The target was the molybdopterin synthase sulfur carrier subunit from Chitinophagaceae.

Target sequence: MQSFFRVKGQMMETTILFFGQLTDITGKSSIVFDTTGIQDTDQLKEKLYETYPALRNSKYIIAIDKELIAQAGKIKPGATIAFLPPFSGG

Starting antibody Fv, numbered sequentially along its heavy (H:) and light (L:) chains: VH: EVQLVQSGAEVKKPGESLRISCKGSGYTFTDYWIEWVRQMPGKGLEWMGDIFPGDSYTNYSPSFQGHVTISADKSISTAYLQWSSLKASDTAMYYCAREPYRGIPLLSYWGQGTLVTVSS VL: DIVMTQTPLSLPVTPGEPASISCKSSQSSLLKLLGTFLLTWYLQKPGQSPQLLIYWLNKRASGVPDRFSGSGSGTDFTLKISRVEAEDVGVYYCQNIAPSPFTFGQGTKLEIK

Backbone model:
């Protein structure tokens, strides 16, 4: 019966990086975000919009562990997720 | 299935107003940017501007700022491109397009185009 | 501002032969943090809307045959078709992300001769 009172799930934390003008929205270039129960970048985005509403209509690209995504990507423990403005010449 | 269906071809005279439409279906219309692209006869593609229909936030290419108006009616999942006073140089094919994932600068879904002819 | 220049503007080819289209930017568009380019290619077949072909330098869009490939570095980018087929006719446009998110080249018309 003692196993029923242990924490069953792991707390999951994800490092999120913001670049360029996105830091004007977040006020930070890096955060450690509670991603417990968050499985993919769609779910992550909706949680981030709760904290940073101006991201909702911002243009950005997403990298998971330095790999750009063009569709929703899975979030694994220990991943680093970068939000970058899609501008060159910067 | 994601579809963008545009209004039909238009034949207009200089000085007339016009609004053309782009209706999105098969997805949550308010969650994705809609881009407008012009193609003049025999010419290439030119980005005109875009809108995020969720809050009607708009961006315009400097070449089109003040020359067209981009808007949306999210209650009917429709984006618009409009002119208050058409010129002969507005004769072109006009496309709406959508990104594959919010904010990504790629055009994965395209409307069929609306041909606008402006002549005396 | 970045200008995208495509060559050739017209490209007649014999079916079964390779084809190569050049796209050059006036300035580097390297995404320095990730060491990559967001250079993209579209195909507009006769009478059709454009379609996404190659994105982010060398990634094929869904349904695009592997005879299409993209490459490049610095300011010079290339689209290659290893064996041209009749269905490949149309106008090919490159796209970069500056100064606007959708900066297009002037297009290369591929035709069967």
């Amino acid at each position: 019966m003692q196993s029923f009172f242990r924490v069953k799930g792991q707390m999951m934390e994800t490092t999120i990086l913001f670049f360029g003008q996105l830091t004007d929205i977040t006020g930070k270039s890096s955060i450690v975000f509670d991603t417990t129960g968050i499985q993919d970048t769609d779910q992550l985005k909706e949680k981030l919009y709760e904290t940073y509403p101006a991201l909702r209509n911002s243009k950005y690209i997403i990298a998971i562990d330095k790999e750009l995504i063009a569709q929703a990507g899975k979030i694994k423990p220990g991943a680093t997720i970068a939000f970058l403005p899609p501008f060159s010449g910067g | 299935e994601v579809q963008l269906v545009q209004s039909g071809a238009e034949v207009k005279k200089p000085g007339e107003s016009l609004r053309i439409s782009c209706k999105g279906s098969g997805y949550t219309f308010t969650d994705y940017w809609i881009e407008w692209v012009r193609q003049m006869p025999g010419k290439g593609l030119e980005w005109m501007g875009d809108i995020f229909p969720g809050d009607s936030y708009t961006n315009y290419s400097p070449s089109f700022q003040g020359h067209v108006t981009i808007s949306a009616d999210k209650s009917i999942s429709t984006a618009y491109l409009q002119w208050s006073s058409l010129k002969a140089s507005d004769t072109a094919m006009y496309y709406c397009a959508r990104e594959p994932y919010r904010g990504i600068p790629l055009l994965s879904y395209w409307g069929q185009g609306t041909l606008v002819t402006v002549s005396s | 501002d970045i200008v995208m220049t495509q060559t050739p503007l017209s490209l007649p080819v014999t079916p079964g032969e390779p084809a190569s289209i050049s796209c050059k930017s006036s300035q580097s568009s390297l995404l320095k943090l990730l060491g990559t380019f967001l250079l993209t290619w579209y195909l507009q077949k006769p009478g059709q809307s454009p379609q996404l072909l190659i994105y982010w330098l060398n990634k094929r869009a869904s349904g695009v045959p592997d005879r299409f490939s993209g490459s490049g570095s610095g300011t010079d980018f290339t689209l290659k078709i290893s064996r041209v087929e009749a269905e490949d006719v149309g106008v090919y446009y490159c796209q970069n992300i500056a100064p606007s998110p959708f900066t297009f080249g002037q297009g290369t018309k591929l035709e069967i001769k």

Nothing was measured in the lab, so every structure and outcome here is a computed prediction.

## Variant 1: H:I104->R

Assessing H:I104->R suggested far poorer predicted binding than the starting design. The isoleucine, in CDR-H3, had rested against target I61. With arginine the complex could not be placed reliably, so no new contacts explained the loss. A long, positive side chain may have been a poor match for a site already carrying target K45 and K59. The starting design was retained.

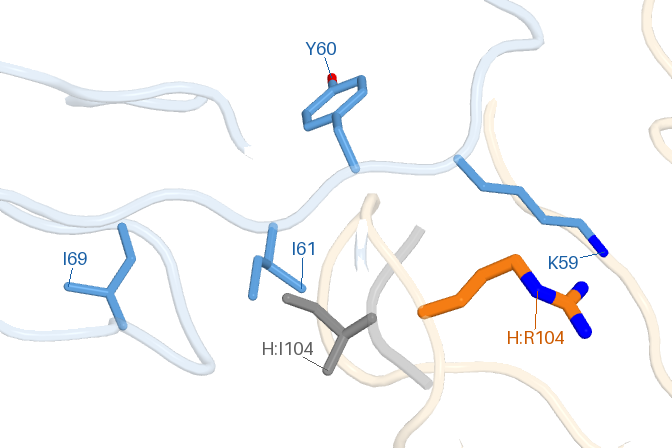
H:I104->R, with the old side chain gray, the new one orange and target K59, Y60, I61 and I69 blue. The close-ups each come from a single predicted structure, whose polar contacts are dashed; only those that persist from model to model count as bonds in the text.

## Variant 2: L:L33->M and L:I97->E

The variant with L:L33->M and L:I97->E was predicted to bind worse and was dropped. In CDR-L1, methionine kept leucine's contacts with target F19 and L84. In CDR-L3, isoleucine had covered target P86 and F87, whereas glutamate only grazed F87. A charge beside this nonpolar patch was the likelier cause, although neither mutation was tested alone.

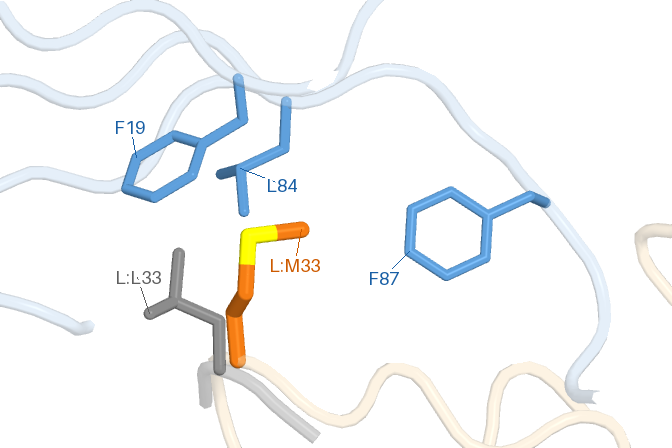
L:L33->M with target F19, L84 and F87.

## Variant 3: L:W56->V

The verdict on L:W56->V was poorer predicted binding, and it was discarded. The CDR-L2 tryptophan had spanned target L68, I69 and A70, while valine reached only L68. New contacts elsewhere, including a salt bridge from L:K59 to target E67, apparently did not make up for the broad ring.

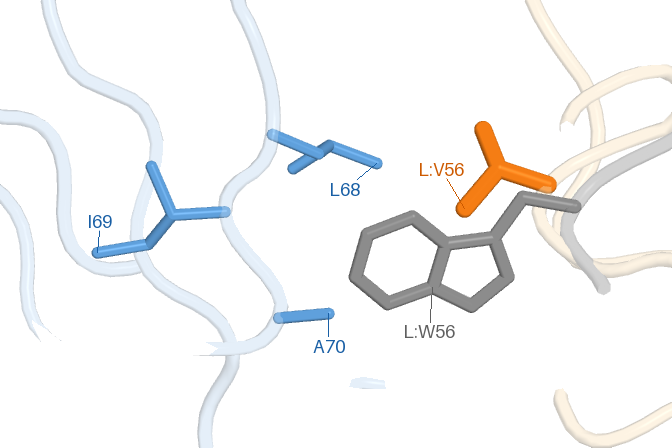
L:W56->V with target L68, I69 and A70.

## Variant 4: H:Y57->K and H:P105->L

When the binder carried H:Y57->K and H:P105->L, its predicted affinity rose, making this the best design so far. In CDR-H2, lysine stayed against target N57, as tyrosine had, and added a hydrogen bond to its backbone. In CDR-H3, leucine kept proline's contact with target P86 and also reached the nonpolar I61.

Nearby, H:G103 formed a backbone-to-backbone hydrogen bond with target I62, and H:R102 exchanged its bond to target Y49 for one to the S58 backbone. Removing the rigid proline may have let the loop settle, but the two mutations' contributions could not be separated.

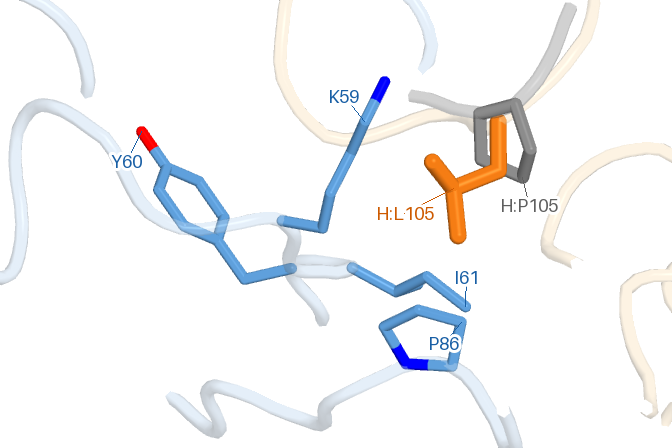
H:P105->L with target K59, Y60, I61 and P86.

## Variant 5: H:Y101->A and L:L30->F

Against the best design so far, the predicted outcome for H:Y101->A with L:L30->F was a loss, and neither was kept. The CDR-H3 tyrosine had hydrogen-bonded to target T41 and D42 and lain against A70, Q71 and A72. Alanine held no lasting contact. Neither residue at L:30, in CDR-L1, engaged the target steadily, so the missing ring and hydroxyl probably mattered more.

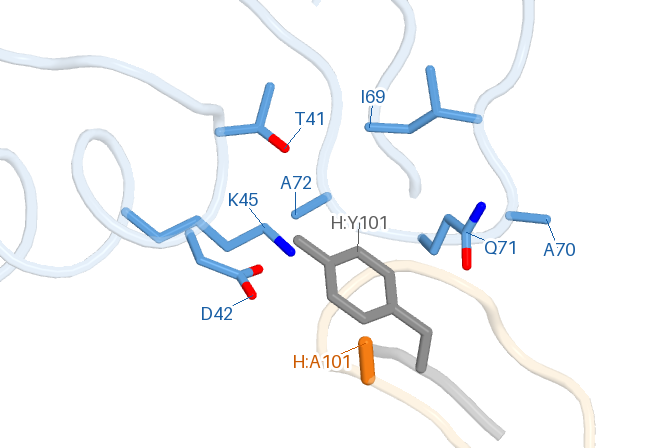
H:Y101->A with target T41, D42 and I69 to A72.

## Variant 6: L:L31->N

As a result of L:L31->N, predicted affinity increased, and the mutation was carried forward. This CDR-L1 leucine had contacted target I61 and L84, whereas asparagine only brushed L84 and S88. H:L105 gained contact with target K59, and L:L38 lost target L68. These contacts did not readily explain the gain.

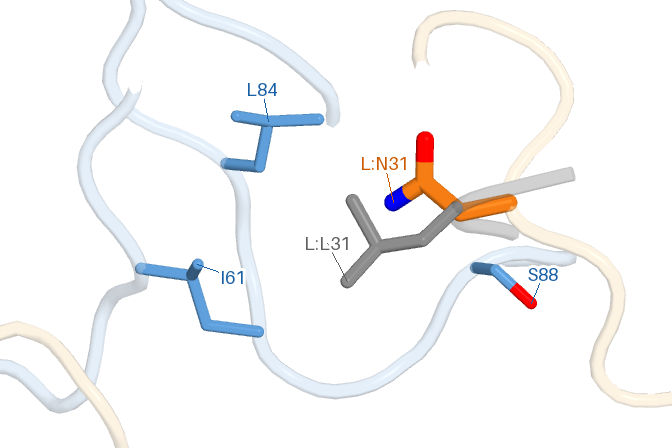
L:L31->N with target I61, L84 and S88.

## Variant 7: H:E35->R and H:Y101->F

Modelling H:E35->R with H:Y101->F suggested far poorer binding, and both were rejected. No dependable arrangement of the complex emerged. The CDR-H1 glutamate had formed a salt bridge with target K59, which arginine would be expected to repel. Phenylalanine lacked the hydroxyl of a tyrosine that had hydrogen-bonded to target T41, D42 and K45. Either change, or both, could have been responsible.

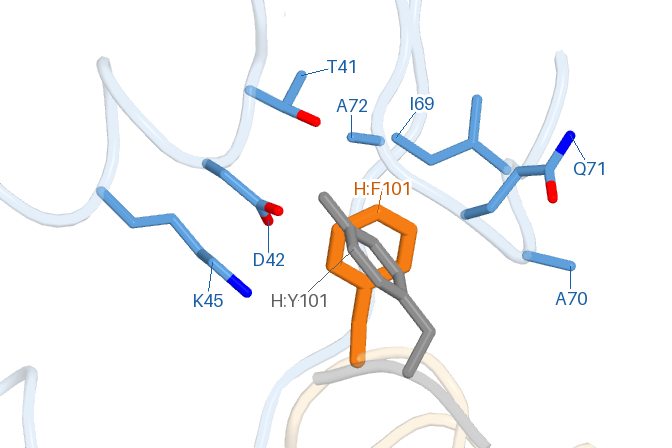
H:Y101->F with target T41, D42, K45 and I69 to A72.

## Variant 8: H:G103->M

The H:G103->M variant was dropped, with far worse predicted binding. Methionine lay against target I61, but glycine's backbone bond to I62 disappeared. H:R102 also lost its bond to target S58, and H:L105 left target Y60 and I61, suggesting that the added side chain displaced CDR-H3.

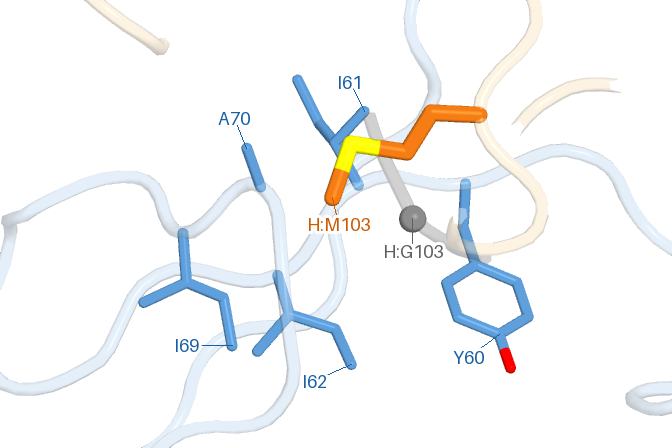
H:G103->M with target Y60, I61 and I62.

## Variant 9: H:G103->I

The result for H:G103->I was much poorer predicted binding, so glycine stayed. Isoleucine likewise traded the bond to target I62 for contact with I61, while H:Y101 and H:R102 lost hydrogen bonds to target K45. Its branched side chain probably kept the loop from approaching the target strand closely.

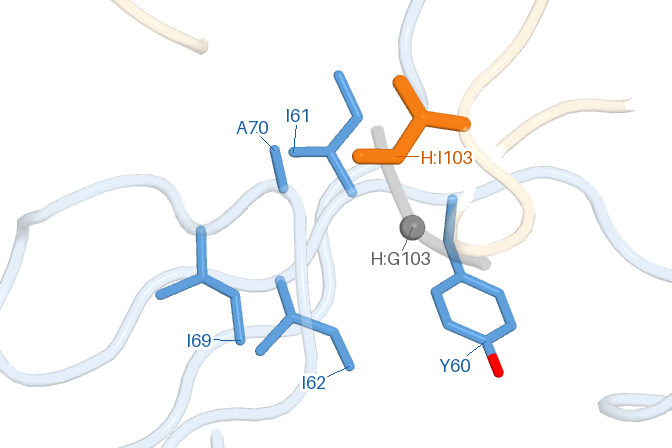
H:G103->I with target Y60 to I62, I69 and A70.

## Variant 10: H:G103->L

With H:G103->L in the binder, predicted affinity fell sharply, and the mutation was discarded. Leucine met target K59 and Y60, and the backbone bond to I62 was again absent. Since methionine, isoleucine and leucine all lost that bond, glycine's small size or backbone flexibility seemed more valuable than added hydrophobic contact.

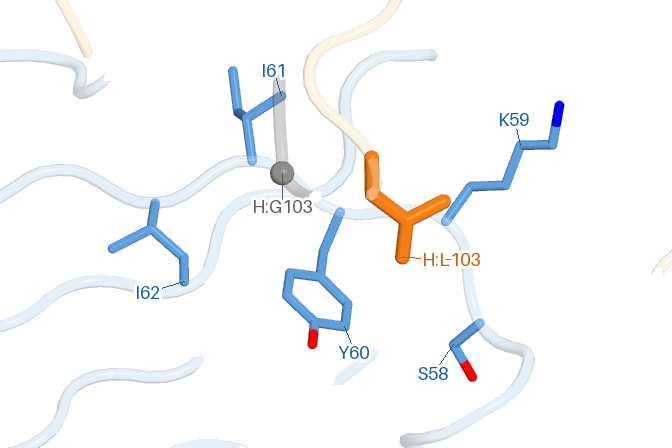
H:G103->L with target S58 to I62.

## Variant 11: H:L105->F

Relative to the best design so far, H:L105->F gave a predicted loss in binding, so leucine was retained. It had touched target K59, Y60, I61 and P86, whereas phenylalanine touched K59 and F87. H:R102 also lost hydrogen bonds to target K45 and S58. The larger, flat ring apparently fitted less well and disturbed the neighbouring loop.

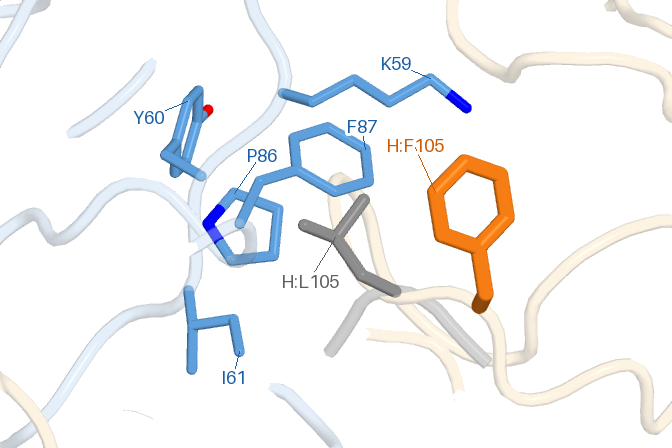
H:L105->F with target K59 to I61, P86 and F87.

## Variant 12: H:I104->S

Following H:I104->S, computed affinity increased, giving a new best design so far. Isoleucine had by then rested on target A70, while serine only skimmed Y60, I69 and A70. H:L105 lost contact with target K59 and Y60, so added packing did not explain the gain. Together with the arginine result, this hinted that the loop preferred a small residue here.

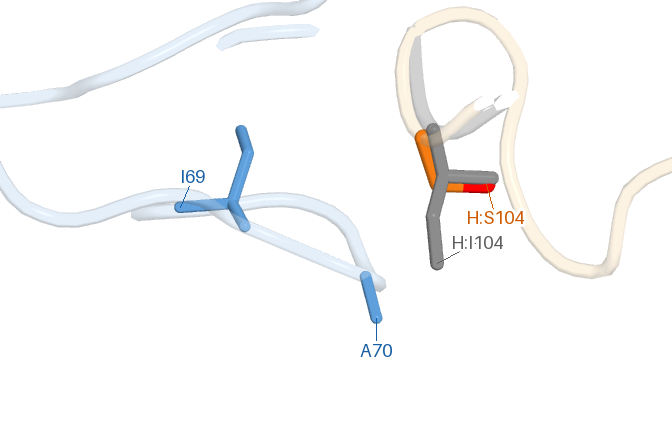
H:I104->S with target I69 and A70.

## Variant 13: L:N31->W

Modelling L:N31->W suggested roughly unchanged binding, and asparagine was kept. Tryptophan replaced faint contacts to target L84 and S88 with fuller ones to I61, L84 and P85. However, L:L33 lost target L84, so the ring may merely have redistributed packing within CDR-L1.

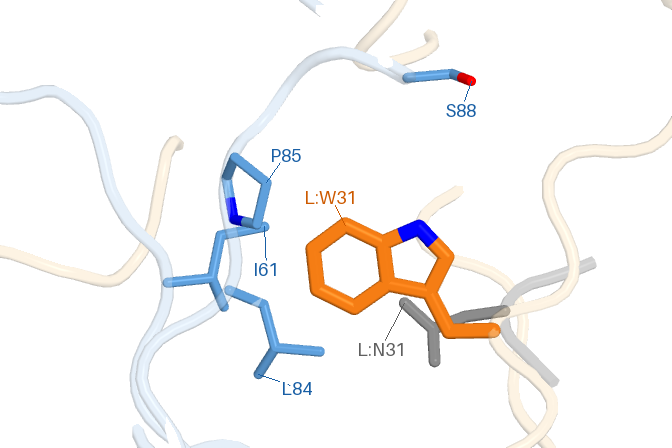
L:N31->W with target I61, L84, P85 and S88.

## Variant 14: H:L105->G

The H:L105->G variant was predicted to bind worse and was set aside. Leucine had bridged target I61 and P86, while glycine scarcely reached I61. A new hydrogen bond from H:W33 to the target S58 backbone apparently could not offset the lost nonpolar packing.

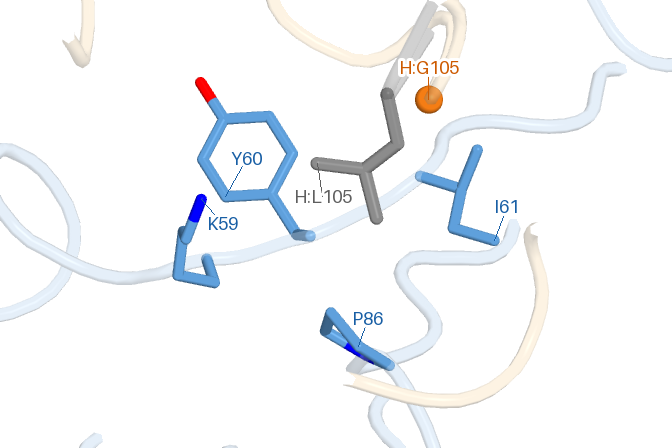
H:L105->G with target K59, Y60, I61 and P86.

## Variant 15: H:F52->K

The verdict on H:F52->K was far poorer predicted binding, and it was rejected. The CDR-H2 ring had lain against target R56 and N57. Lysine offered only a hydrogen bond to N57, and H:K57 lost its bond to that residue's backbone. Losing the flat surface and placing a positive charge near target R56 may both have hurt.

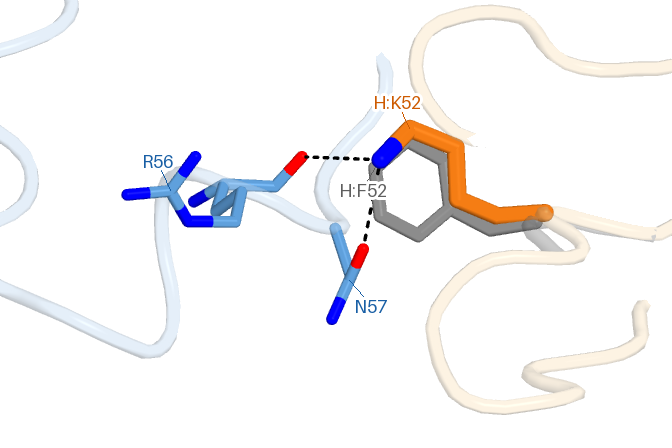
H:F52->K with target R56 and N57.

## Variant 16: H:Y101->P and L:L33->Y

When the binder carried H:Y101->P and L:L33->Y, its predicted affinity fell, and neither was adopted. Proline retained contact with target A70 and Q71 but lost tyrosine's hydrogen bonds to T41, D42 and K45. L:Y33 kept target F19 and L84 and added L17, K66 and A82. The CDR-H3 losses probably dominated, although the effect of L:Y33 alone remained unknown.

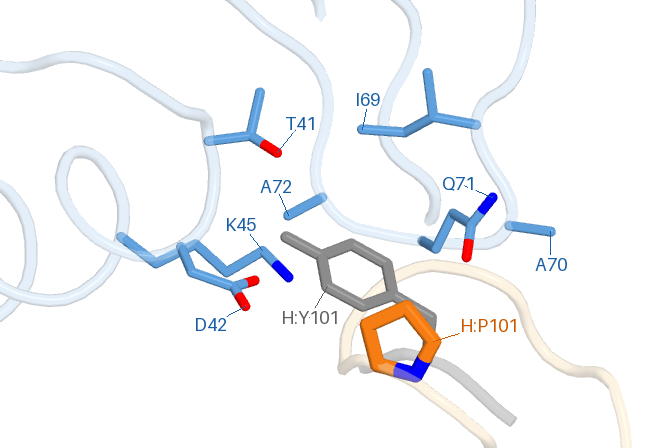
H:Y101->P with target T41, D42, K45 and I69 to A72.

## Final design and target preferences

The overall best design was variant 12, which carried H:Y57->K, H:I104->S, H:P105->L and L:L31->N. It was predicted to bind far better than the starting design, with a confidently modelled interface.

Final sequence: VH: EVQLVQSGAEVKKPGESLRISCKGSGYTFTDYWIEWVRQMPGKGLEWMGDIFPGDSKTNYSPSFQGHVTISADKSISTAYLQWSSLKASDTAMYYCAREPYRGSLLLSYWGQGTLVTVSS VL: DIVMTQTPLSLPVTPGEPASISCKSSQSSLNKLLGTFLLTWYLQKPGQSPQLLIYWLNKRASGVPDRFSGSGSGTDFTLKISRVEAEDVGVYYCQNIAPSPFTFGQGTKLEIK

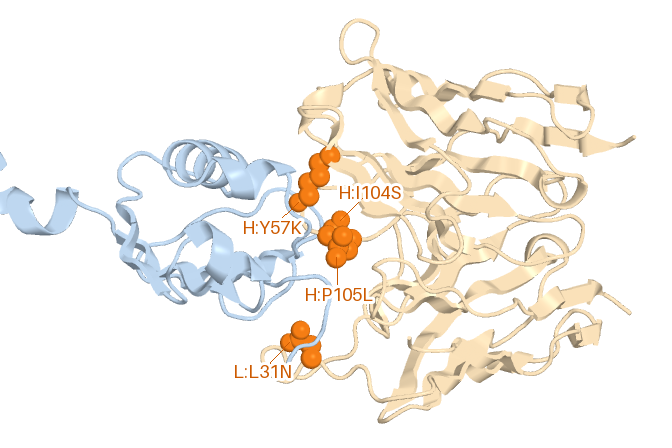
The final complex, with the target pale blue, the binder pale orange and the mutated side chains as orange spheres.

The predictions favored a CDR-H3 lying close against the target: tyrosine at H:101 bonding to target T41, D42 and K45, glycine at H:103 pairing with the target I62 backbone, a small serine at H:104, and leucine at H:105 bridging target I61 and P86.

Around that loop, the favored designs kept acidic H:E35 and H:D50 at target K59, aromatic H:F52 against target R56 and N57, and H:K57 bonded to the target N57 backbone. The light chain supplied nonpolar cover, with L:W56 on target L68 to A70, L:L33 on target F19 and L84, and L:I97 on target P86. At L:31, asparagine and tryptophan fared similarly.

The predictions most strongly disfavored bulky residues at H:103, arginine at H:104 and lysine at H:52. They also argued against shrinking L:W56 or replacing H:L105 with glycine or phenylalanine. Replacing H:Y101, reversing the charge of H:E35 and making L:97 acidic looked unfavorable too, though that evidence came only from paired mutations.